Our target is 7-carboxy-7-deazaguanine synthase (QueE) from Hyperthermus butylicus.

Here is its sequence: MSRSARRKTSALNTVLRVVEVFASIQGEGPFTGTYSVFVRLAGCNLRCPFCDTRYAWSLEAGKPLGVEELVEEIARYEPSLVVITGGEPLLQRHPLNSLVEGLESLGLRVQLETNGILPAPARDEQLWRVYHVVSPKDVPVRVPGAKLHPSWVDYARATGRAWFKFLVANEQHVREVAEYVAKLGIPRSRVYIMPLTPEKLDMKELLELHSRIASLAVKWRLNFSPRLHLLVQLP

And here is the starting minibinder: SDEFKKRFEEVVRKMEELIRRYEETGDEKYLEEALRLAEEAVRLARESGDPELISEALNLLAIVLFLLGRFEEADRVLEEAMKIYEEH

Here is the predicted structure of the unmutated complex.
């Protein structure tokens, strides 16, 4: 085979380990309320105690799917947004860039969810052109090893395509977030605070927590992210 | 100390560059060298005694193991990182 054919075979030999693909509403962050297809990738480089998708932690939880097959599956849903989440999607960075290329070739809008430990996209990556919601886990929730890579702030400034979303339970957490983002130079317009929801909240408790955190968002002049899918009982 | 942190940061910077080269080329030789550096970062972090640094180094090691397809080892390393934090 020629060098060109070998290179093309390598680029097309891309497989993602996928836990699930499903349609729902984006319930969090700047695109809340959008009809979306979620692609949950296997593997996570964190073990957050509050994670509600623990079944995605192991790479072995994912089924290997070819990128072209996955693009076709996603397209059949006719989504307004494709949300790539996980685990931590950037653990599968090379095939993820191929997936993004395929989705963009069909005119599909893409958003990535990441814990921000791996670096932001480079200018020559397909991921450079998509939207990113970065959820640092070092502040206030203090997950071990969860240091935000500094390139995400530079990327947000350069592109306007990244937002930062923080789990908070109370006002002390919000104060910590405010100090953290000020130290890093992240403007308030790019910052969301979102309720840290325990596993065993009934609907009344869930609404009360949302009200409390939303009031704090107003007080601290930060954006509020609901967990809308929980409130409306969607996946 | 500052000396441990400087050495640690230098090792991490080199490791990140090797991962980037792997992502650009697909050549696993870059990942094999990144693994050696990740193991060195863990040794340096353990010598420092700083649980936050140890957890960071273990996370970086897990990332390299993941990219090499050594998934069970990556999972064990992440479990160790959580145990160290809980003990401190």

Every structure and outcome here is computed, not measured.

The first trial makes two replacements in the binder, R70D and Y85W. Loop residue R70 has no lasting contact, while Y85, on helix 4, hydrogen-bonds to the backbone of target R142 and rests against target P144. With both applied, predicted binding is slightly reduced, so we keep the starting design. W85 retains both contacts, but the binder shifts, perhaps to accommodate the larger ring.

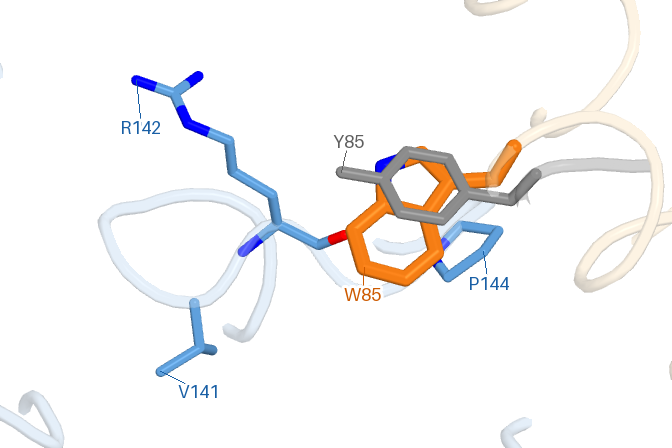
Y85W, with the old side chain gray, the new one orange, and target V141, R142 and P144 blue. Throughout, dashed lines are the polar contacts of just the one model drawn; the text follows the consensus of the predictions, so the two can differ.

Trial 2 combines E52D and E56Y on helix 3 with M82W on helix 4. E52 has no partner, E56 grazes target G145 and K147, and M82 lies against target R47, P49 and P144. The modelled grip tightens, and this becomes the current lead. Y56 now leans on target K147, and W82 on the two prolines. Aromatic faces suit lysine's carbon chain and proline rings, so either could contribute.

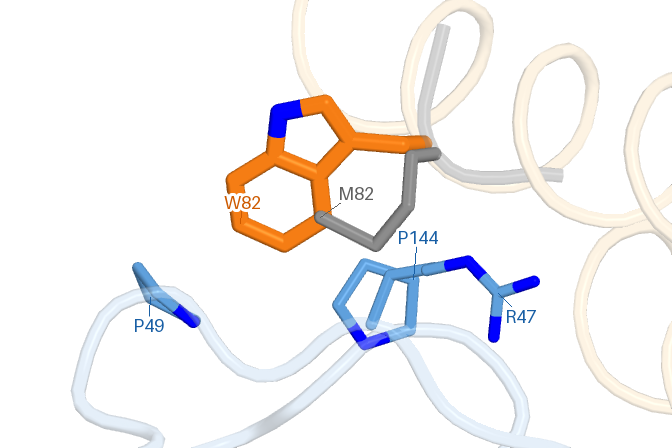
M82W beside target R47, P49 and P144.

Trial 3 tries Y56E, W82M and Y85W, replacing the rings that meet target K147, P49, P144 and R142. The model says this weakens the interface, so the current lead stands. All three positions still touch the target, but hydrogen bonds vanish between position 85 and target R142, and between binder N59 and target N45. Those losses may explain the drop.

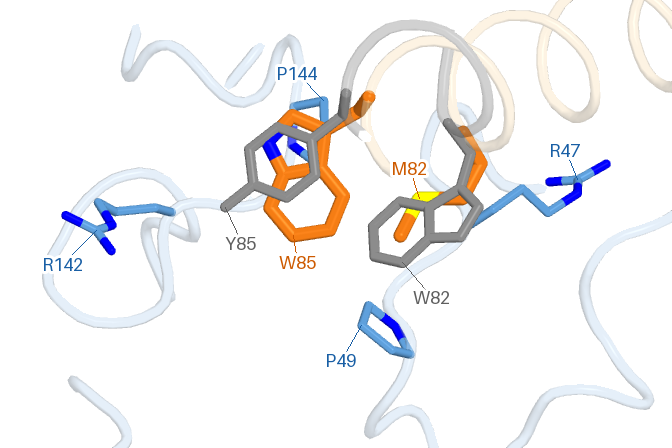
W82M and Y85W with target R47, P49, R142 and P144.

Trial 4 takes us to helix 1, with E16L and E24R. E16 hydrogen-bonds to target H149, and E24 brushes target T9. The predicted interaction keeps about the strength of the current lead, and neither replacement is retained. L16 only skims target H149, and R24 target D124. New contacts from binder D27 and E28 to target M1 may offset the lost hydrogen bonding.

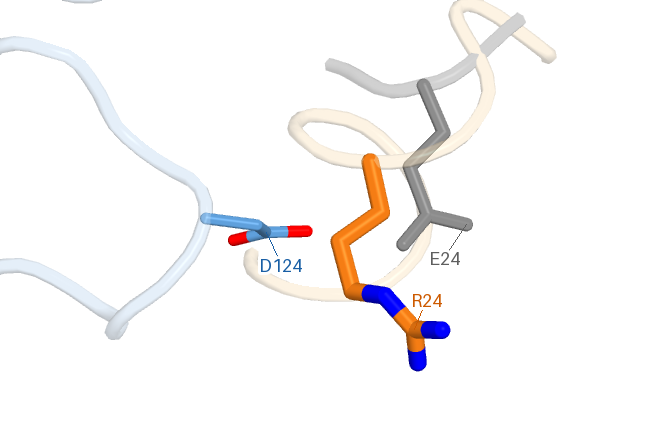
E24R near target D124.

Trial 5 pairs F66L on helix 3 with F71W on helix 4. F66 touches target C44 and L91, and F71 touches target L59 and E60. The computed binding verdict is steady, so we leave the pair aside. L66 meets target N45, L59 and L91, and W71 adds target R17. Helix 1, however, loses hydrogen bonds to target H149 and H94, possibly cancelling any gain.

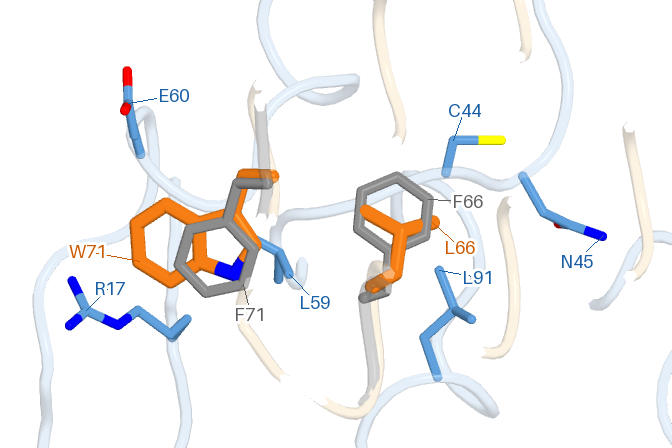
F66L and F71W among target R17, C44, N45, L59, E60 and L91.

Trial 6 is E16L alone, removing the glutamate that bonds to target H149. With it applied, binding is predicted to be maintained, and the current lead stays. Leucine hardly reaches that histidine, which suggests the hydrogen bond is dispensable.

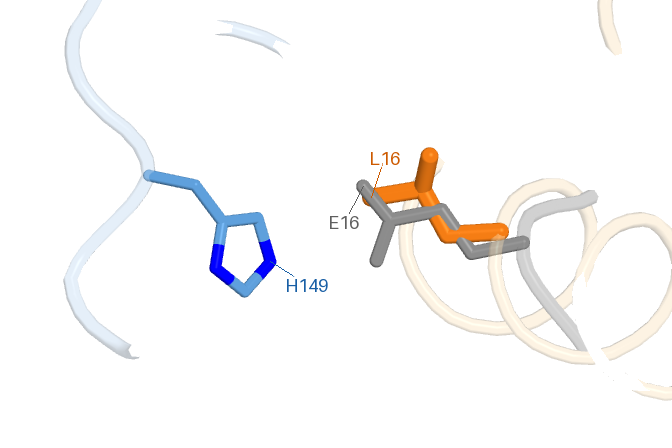
E16L beside target H149.

Trial 7 brings D52E, Y56E and Y85W. D52 has no stable contact, Y56 lies along target K147, and Y85 engages target R142 and P144. The modelled grip loosens, and we discard the set. Notice that E52 and E56 form salt bridges to target R142 and K147, respectively. These apparently cannot repay the loss of both tyrosines, along with hydrogen bonds to target R142 and N45.

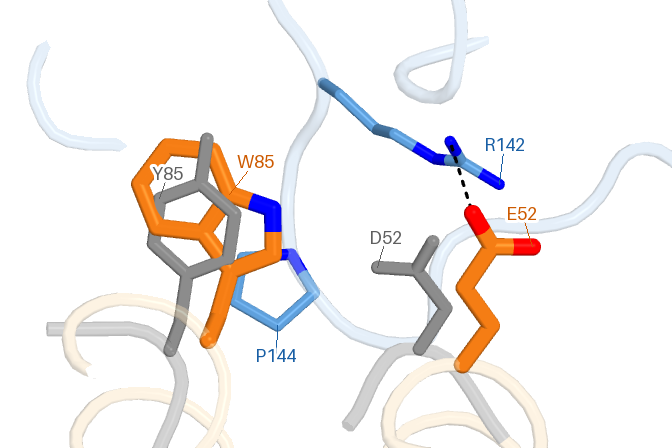
Y85W and D52E with target R142 and P144.

Trial 8 revisits F66L and F71W, adding L68K on helix 3. The phenylalanines cover target C44, L91, L59 and E60, while L68 has no regular target contact. The model says the trio slightly strengthens the interface, making this the current lead. L66 sits against target N45 and L91, W71 keeps the old ring's partners, and binder W82 bonds to the backbone of target R47. Comparison with trial 5 points to K68 as the difference, though it makes no contact that explains why.

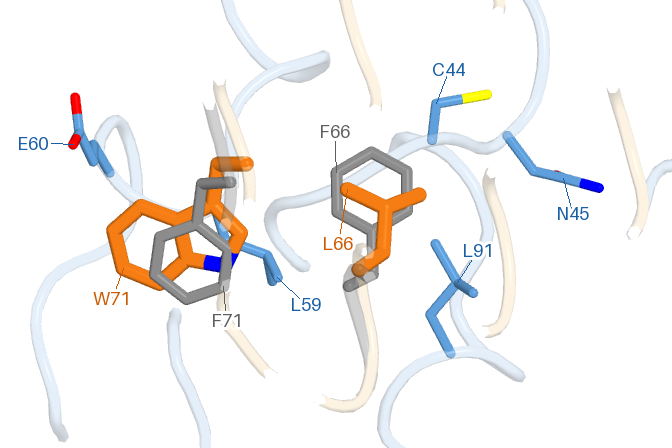
F66L and F71W with target C44, N45, L59, E60 and L91.

Trial 9 couples E24R with A62N on helix 3, and neither old residue engages the target. Our predicted binding verdict is steady, and we adopt neither. R24 forms a salt bridge with target D124. N62 bonds to the backbone of target N45 while binder N59 loses its own bond to that backbone, so this may be largely an exchange.

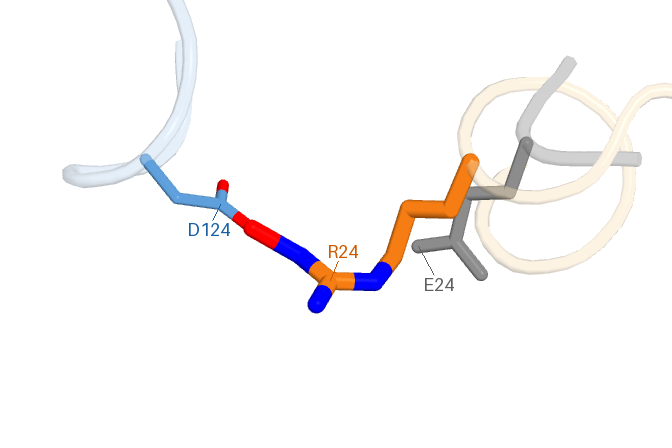
E24R and target D124.

Trial 10 makes E28D on helix 2 and N59V on helix 3. E28 has no partner, whereas N59 hydrogen-bonds to target N45 and touches target G145. With these applied, computed binding is roughly maintained, and the current lead holds. V59 nestles against target L46, I117 and G145, so nonpolar packing may substitute for the hydrogen bonds.

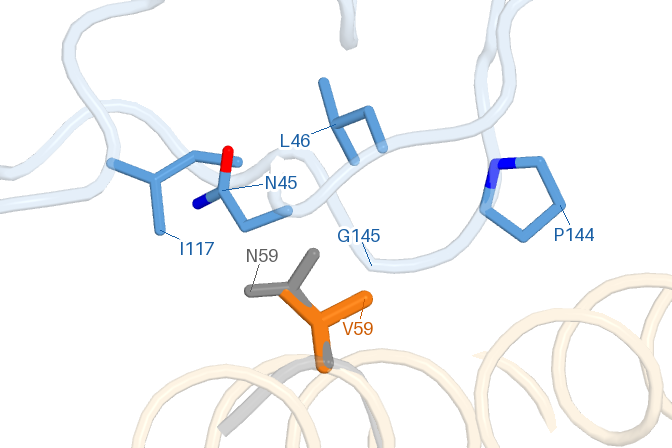
N59V among target N45, L46, I117, P144 and G145.

Trial 11 joins E24R to R70D, at two positions without lasting target contacts. The predicted grip tightens slightly, and both enter the current lead. R24 again pairs with target D124, while D70 remains unengaged. The salt bridge plausibly helps, but it brought no net gain in trial 9, so we cannot credit it alone.

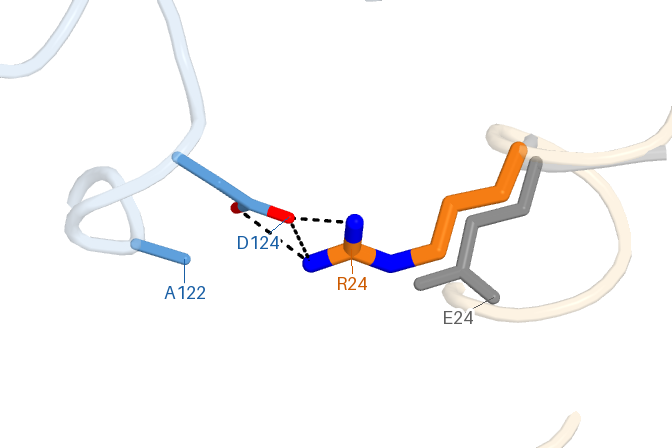
E24R with target A122 and D124.

Trial 12 makes D27L and D70L in loops, E32K on helix 2 and L78Q on helix 4. Of the old residues, only L78 contacts the target, at N45 and R47. The model says the interface weakens greatly, and we drop all four. The binder can no longer be placed reliably, so we have no new contacts to read. A polar residue at 78 might spoil the packing, or the loop replacements might disturb the fold.

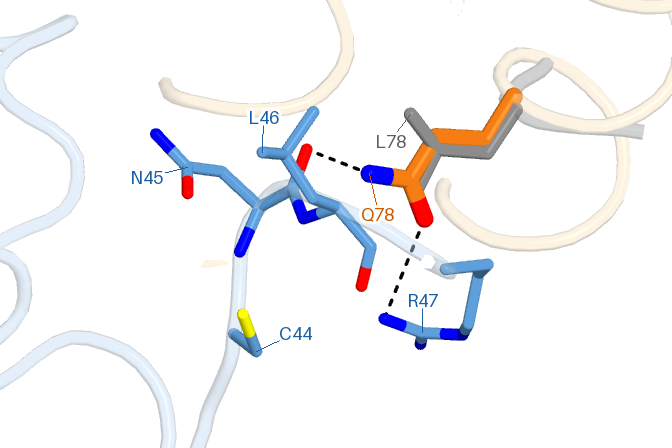
L78Q with target C44, N45, L46 and R47.

Trial 13 tests I63Y on helix 3, together with W82M. I63 fits against target N45 and L118, while W82 bonds to the backbone of target R47 and covers target P49, V143 and P144. The computed interaction loses a great deal of strength against the current lead, which we keep. The binder moves, Y63 meets target R93 and L118, and M82 touches only target R47. The salt bridge to target D124 also breaks. Tyrosine may be too bulky here, although its effect is entangled with losing the tryptophan.

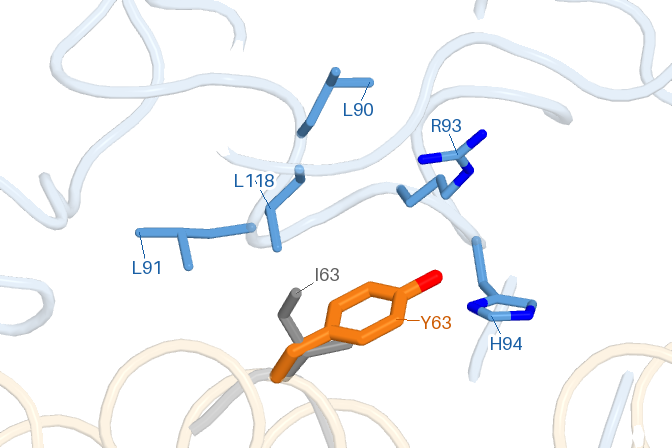
I63Y, with the old binder laid onto the new pose, near target L90, L91, R93, H94 and L118.

Trial 14 combines E16L, E28K, A62N and, on helix 4, A81S. E16 bonds to target H149, A81 grazes target P144, and the other two lack partners. The predicted binding verdict is improved, and we keep all four. L16 now rests on target P119, K28 stays unengaged, N62 skims target N45, and S81 skims target P144 and G145. Binder L66 also gains target L59. The added nonpolar contact may help, but E16L alone was neutral earlier, so the credit stays with the combination.

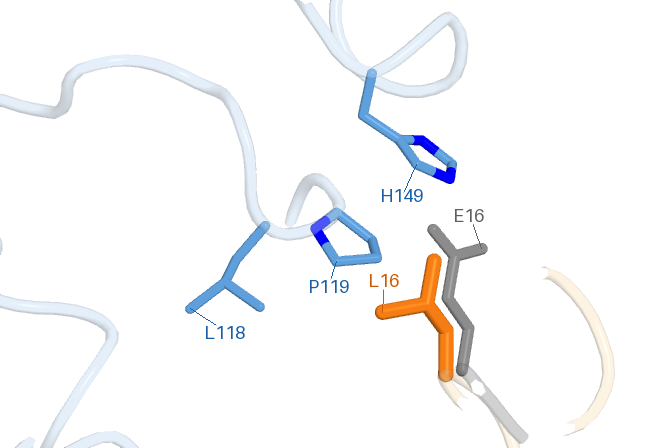
E16L near target L118, P119 and H149.

That gives us the best design overall, predicted to bind far better than the start: SDEFKKRFEEVVRKMLELIRRYERTGDKKYLEEALRLAEEAVRLARESGDPDLISYALNLLNIVLLLKGDWEEADRVLEESWKIYEEH

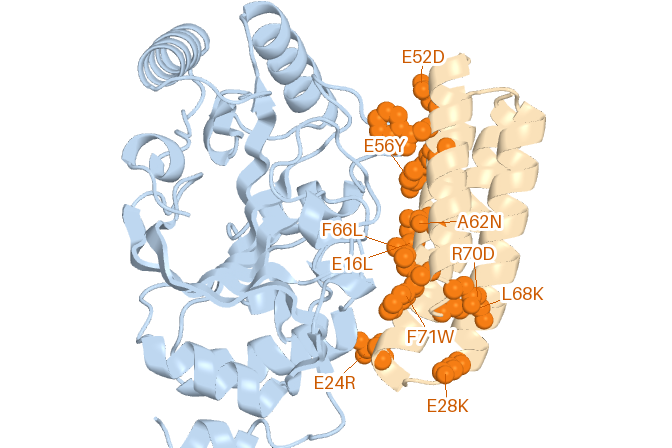
The final complex, with the target pale blue, the binder pale orange, and side chains that differ from the start as orange spheres.

So what does this target want? The predictions favor aromatic binder residues along its loops: Y56 on target K147, W82 on target P49 and P144, and Y85 bonding to target R142. They favor a nonpolar centre, with binder I63, L66, W71 and L78 covering target N45, R47, L59, L91 and L118. Around it, binder R20, E23, R24 and D75 pair with opposite charges on target E125, R93, D124 and R47, respectively. Binder position 59 appears to accept either hydrogen bonding or compact nonpolar packing, and position 16 accepts leucine.

The predictions disfavor designs carrying tyrosine at 63, glutamine at 78 or tryptophan at 85, or giving up the rings at 56 and 82, though each was tested only alongside other replacements. They also caution us against trading those rings and hydrogen bonds for extra salt bridges.